# Side-chain choices for a minibinder against a Scopulibacillus thioredoxin

The target is a thiol-disulfide isomerase/thioredoxin from Scopulibacillus, or possibly one domain of it. Its site consists of two loops and a helical stretch, which a 79-residue minibinder meets mainly with its second and third helices.

Target sequence: MKELSEHHFEASKADRDAALFFISPFCGTCQLAEKMLKVAVMTINPDLNVYKCRVSEWQRKVKDLRIHSVPCLVILQHGEVKDILYAFESVPKLCKVLGNFT

Starting binder: SPVKYSPAFARIAQRLRAMLRRAKAGGEDLRAIMQDVHPKLQARVVPELERTGDRNVVLQFFKLMDDMAGVVEELEAEN

Computed backbone of the complex, before any changes:
Amino acid sequence: MKELSEHHFEASKADRDAALFFISPFCGTCQLAEKMLKVAVMTINPDLNVYKCRVSEWQRKVKDLRIHSVPCLVILQHGEVKDILYAFESVPKLCKVLGNFT
Amino acid sequence: SPVKYSPAFARIAQRLRAMLRRAKAGGEDLRAIMQDVHPKLQARVVPELERTGDRNVVLQFFKLMDDMAGVVEELEAEN
Repeated sequence: MKELSEHHFEASKADRDAALFFISPFCGTCQLAEKMLKVAVMTINPDLNVYKCRVSEWQRKVKDLRIHSVPCLVILQHGEVKDILYAFESVPKLCKVLGNFT
Repeated sequence: SPVKYSPAFARIAQRLRAMLRRAKAGGEDLRAIMQDVHPKLQARVVPELERTGDRNVVLQFFKLMDDMAGVVEELEAEN
């Protein structure tokens, strides 16, 4: 799962479908959430753009989307926020959220 | 514009740096220490945000975690 900064994201300015997976150093639950997310992506659409995002490198999005904790998954469809998820309850739940890209 | 620490966060950063330096000298696992610290500090951020309405508390918390990751990496590189 490739890491992406807000600077590089904004530079692309693509009207794209993407999943932004927000993390922080020392976040133990982020490791479990990443494993679950990888399984869900492989099940639904392995070609989906899913990025690891260090919160400190995404100051504008953190403010605009009111992100307050990690892990956090933000779903973009056509460049717009479709969903924001904090509870990584299960792989089936993640699959349902990710299935909205099609 | 870079996120700047409030005086309260600057004090926390100083205390964490000192604690990590002592832990390094004692041969302790610095990453494990910070993994314990992270959820405790994160749990205090949401109530503080609700009390003050200041979203900068969230950005300062995540800046603190990034800064401490740099401190840990620096200390682990020392013999």

The target's loops span S24 to G28 and R66 to V70, and the helical stretch runs from V55 to K63. All structures and outcomes here are model predictions, and experiments could show something different. Each mutant changes one binder residue and is compared with the reference, meaning the best design so far.

## Helix 3 across the site

V58L enlarges a binder valine that rests against the target's H68. The mutant ranks lower. Leucine still reaches H68, but the binder's Q42, V46 and F62 all lose contacts along that target loop. The longer side chain probably disturbs how its neighbors sit.

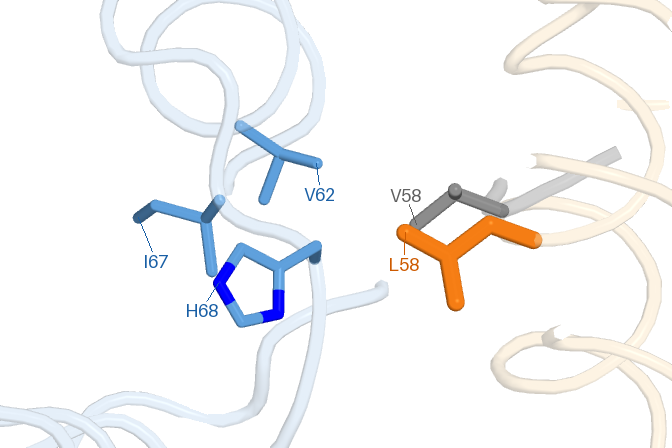
V58L beside the target's V62, I67 and H68, with the old side chain gray, the new one orange and target residues blue. Each close-up shows one of several predicted models, with close polar atoms joined by dashes; the text counts only contacts that most of the models share.

D66G removes an aspartate that lies against the target's P25 and S56 and hydrogen-bonds to the latter. This is computed to be unfavorable. Glycine only grazes P25, and its flexibility may also destabilize the helix.

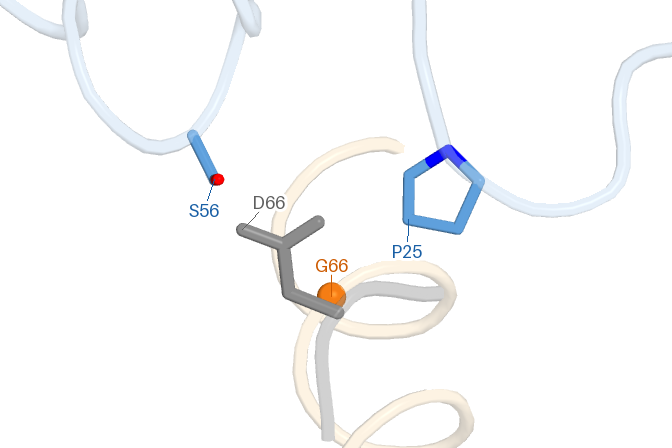
D66G with the target's P25 and S56.

A69F puts a ring in place of an alanine touching the target's P25 and F26. The ranking hardly moves. Phenylalanine keeps both partners while a few neighboring contacts rearrange, so the bulk seems to fit without adding anything.

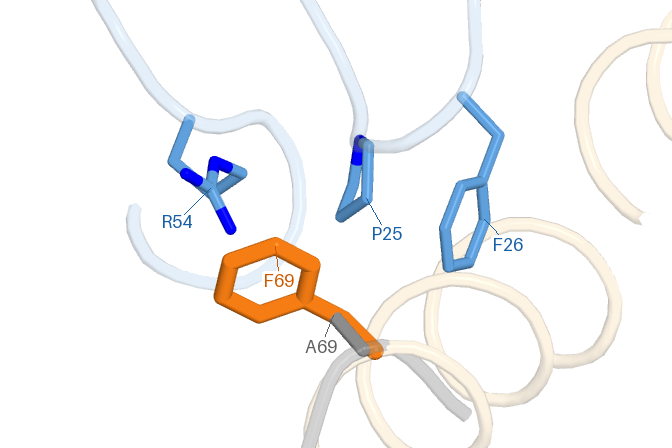
A69F with the target's P25, F26 and R54.

## Helix 2 at the target's S69 and V70

The binder's Q42 contacts the target's S69 and hydrogen-bonds to the backbone of V70. Mutating it, as Q42F, is computed to be neutral. The ring stays against S69 but cannot make that bond, and the binder's V46 leaves the target's H68.

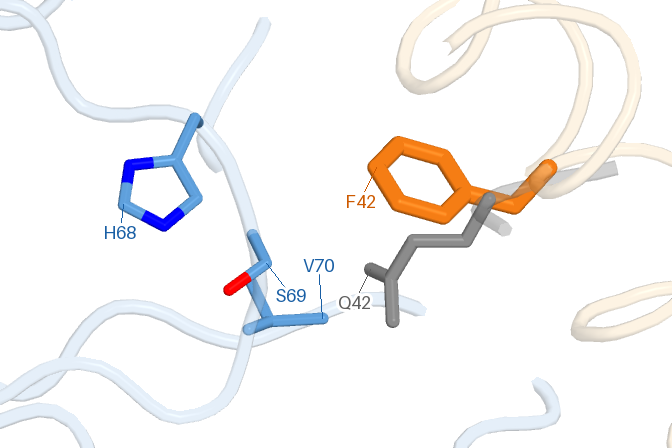
Q42F with the target's H68, S69 and V70.

Q42R swaps the same glutamine for a longer, charged residue, and ranks level with the reference. Arginine only brushes the target's H68 and S69. In both mutants the binder's S1 gains a backbone hydrogen bond to the target's Q59, so either the V70 bond matters little or its loss is offset.

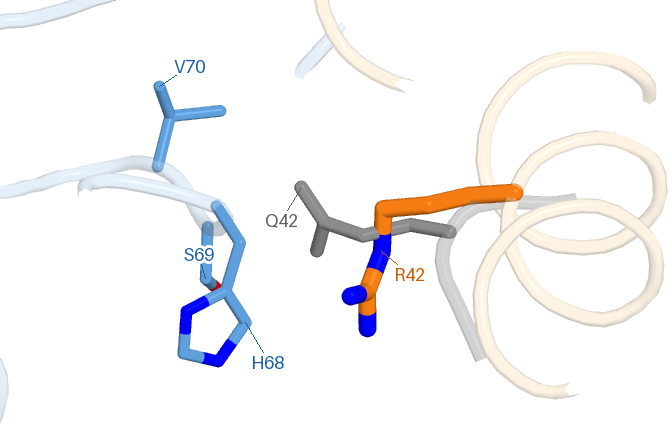
Q42R with the target's H68, S69 and V70.

## The middle and edges of the interface

F62M replaces a central binder ring that touches the target's S24, V55, S69 and V70. It ranks about the same. Methionine retains just the two valines, which suggests that nonpolar contact is the useful part.

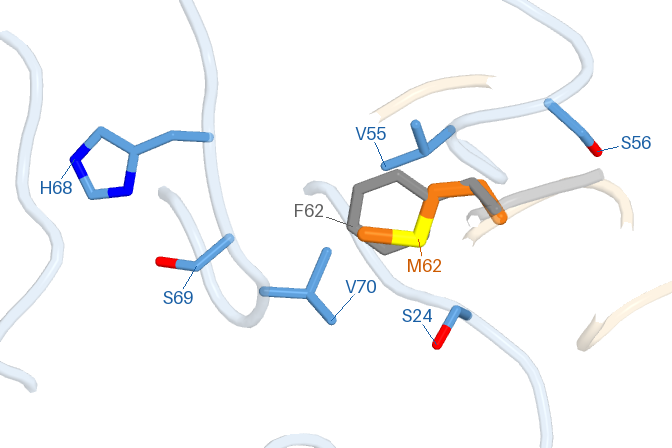
F62M among the target's S24, V55, S56, H68, S69 and V70.

At the binder's N-terminus, S1I changes a serine that skims the target's Q59. No real difference is computed. Isoleucine is just as peripheral, with apparently nothing to bury itself against.

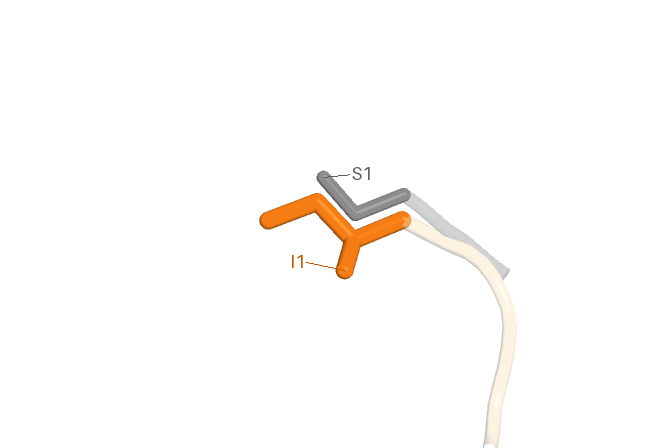
S1I, with no target residue close enough to draw.

R55E reverses the charge of a binder arginine that leans on the target's R66 and hydrogen-bonds to the backbones of R66 and I67. The mutant holds its rank. Glutamate scarcely reaches R66, while the binder's N56 picks up a hydrogen bond to the target's K63, perhaps compensating.

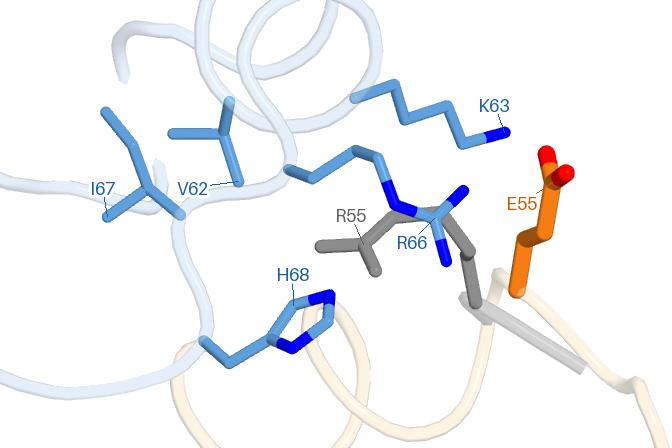
R55E with the target's V62, K63, R66, I67 and H68.

## Around the target's P25 and F26

D66S shortens the aspartate that contacts the target's P25 and bonds to S56. The computed effect is neutral. Serine makes only glancing contact with both and loses the hydrogen bond too. Glycine's penalty therefore more likely comes from having no side chain, or from helix flexibility, than from that missing bond.

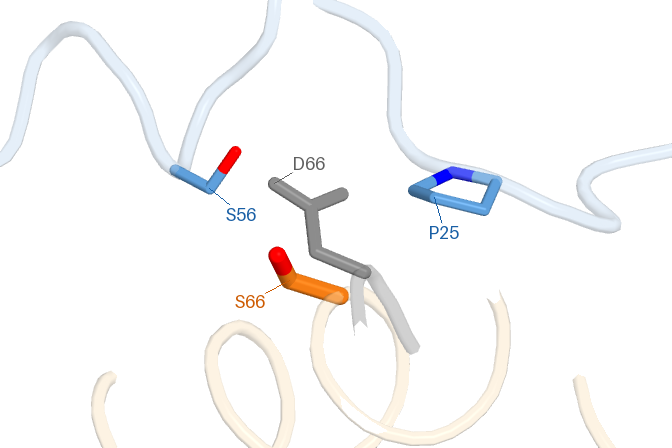
D66S with the target's P25 and S56.

M34I replaces a helix 2 methionine lying against the target's F26. It ranks far lower. Isoleucine still touches F26, and the binder's Q35 even gains the target's G28, so the contacts don't explain the drop. Possibly a β-branched side chain suits the helix or the ring less well than flexible methionine.

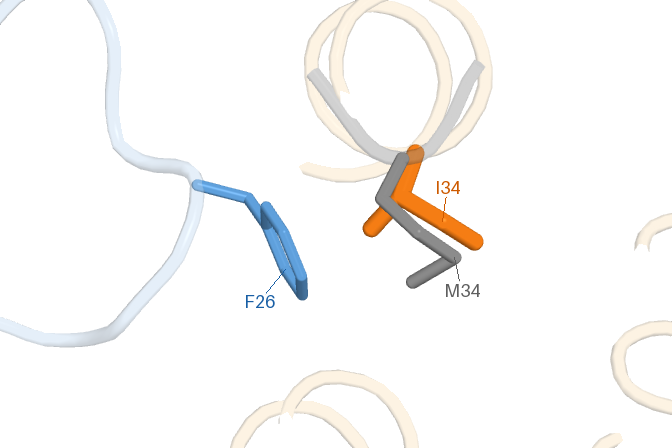
M34I with the target's F26.

## Helix 2 away from the target

P39A replaces a proline that has no persistent contact with the target. The mutant ranks higher and becomes the reference. Alanine makes no steady contact either, so the benefit is presumably indirect. Proline lacks the amide hydrogen needed for helical hydrogen bonding, and alanine may steady the helix that presents the binder's M34, H38 and Q42.

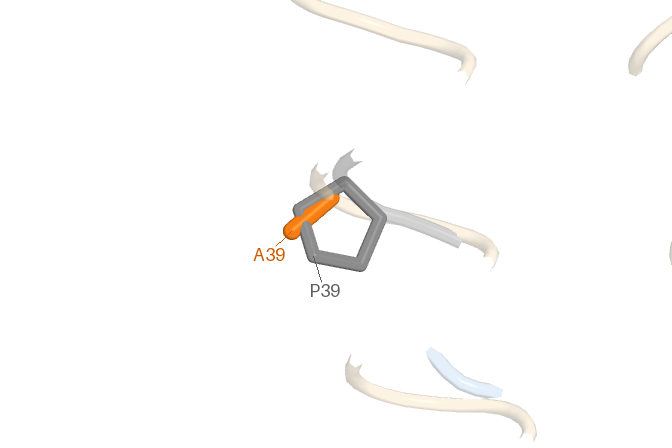
P39A, with no target residue near enough to show.

On that new reference, E50R flips the charge of another residue without a lasting target contact. The rank is essentially unchanged. Arginine finds no steady partner, which probably explains the indifference, although the binder's Q35 slips off the target's F26.

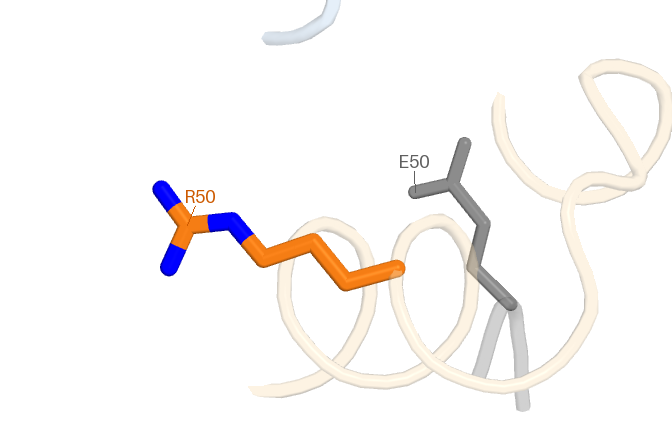
E50R, with the old binder laid onto the new pose and no target residue close enough to draw.

## Facing the target's helix and H68 loop

F62V shrinks the binder ring that sits against the target's S24, V55, S69 and V70. This is computed to be neutral. Valine touches the target's S24, V55 and S56, and the binder's M65 now reaches F26. All the residues tried at this position keep a nonpolar contact with the target's V55, which may be enough.

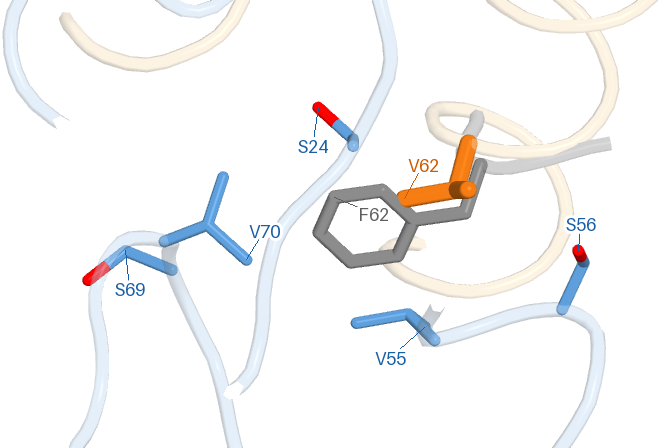
F62V with the target's S24, V55, S56, S69 and V70.

R55M revisits the binder's arginine, which in the P39A reference no longer holds any steady target contact. The mutation is computed to be favorable and is carried forward. Methionine settles against the target's V62, K63 and R66. The binder's L49 also gains the target's H68, and its G53 backbone bonds to R66. An uncharged chain likely suits the valine and the hydrocarbon stems of lysine and arginine, without repelling their positive tips.

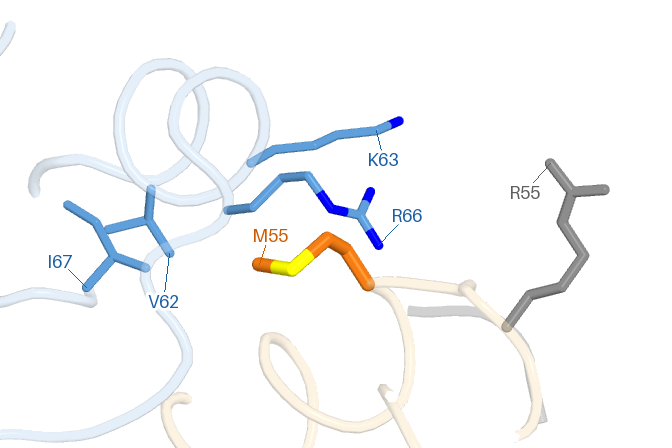
R55M with the target's V62, K63, R66 and I67, the old binder laid onto the new pose.

M55F exchanges that methionine, with its three target partners, for a ring. It ranks alongside the reference, so methionine stays. Phenylalanine adds the target's I67 and H68, but the G53 bond disappears and the binder's L59 loses the target's V62 and K63. Gains and losses appear to cancel.

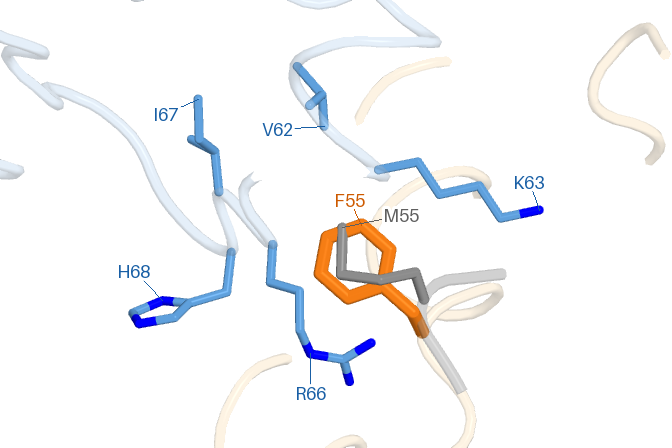
M55F with the target's V62, K63, R66, I67 and H68.

V46H makes a polar residue of a binder valine touching the target's H68. The ranking stays about where it was. Histidine keeps the contact and adds a hydrogen bond to H68, which may merely repay the cost of shedding water.

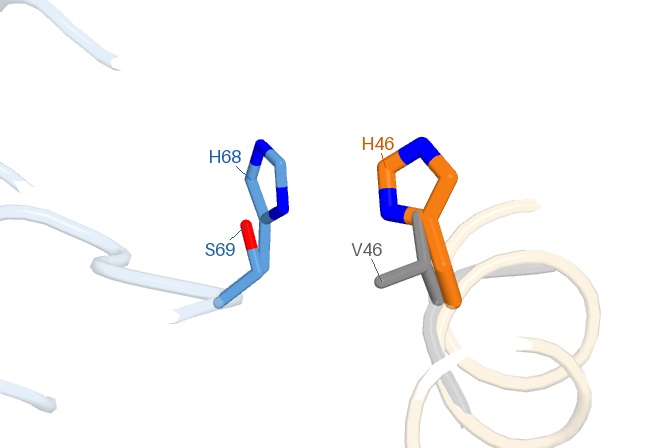
V46H with the target's H68 and S69.

## What this target wants from a binder

The best design carries P39A and R55M. It ranks higher than the start, and its interface is predicted with confidence.

Final binder: SPVKYSPAFARIAQRLRAMLRRAKAGGEDLRAIMQDVHAKLQARVVPELERTGDMNVVLQFFKLMDDMAGVVEELEAEN

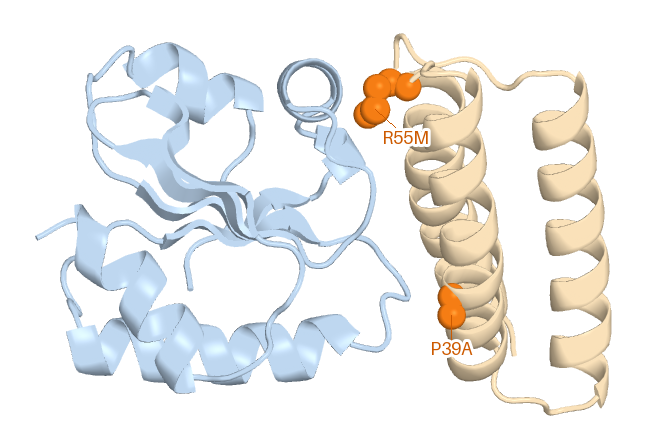
The final complex, with the target pale blue, the binder pale orange and side chains that differ from the start as orange spheres.

The predictions favor nonpolar cover over three patches. The binder's M34, A69 and V72 surround the target's F26; its V46, L49 and V58 meet the target's H68; and its M55, L59 and F62 line the target's helical stretch. The binder's H38, Q42 and D66 add hydrogen bonds to the target's S24, V70 backbone and S56, though the latter two bonds look dispensable and H38 is untested.

On the binder, the predictions favor methionine at 34, valine at 58, alanine at 39, and methionine or phenylalanine at 55. Position 62 accepts nonpolar side chains of several sizes, 66 takes aspartate or serine, and 1, 42, 46, 50 and 69 tolerate the changes tried. The choices to avoid are isoleucine at 34 above all, then leucine at 58, glycine at 66, proline at 39 and a charged residue at 55.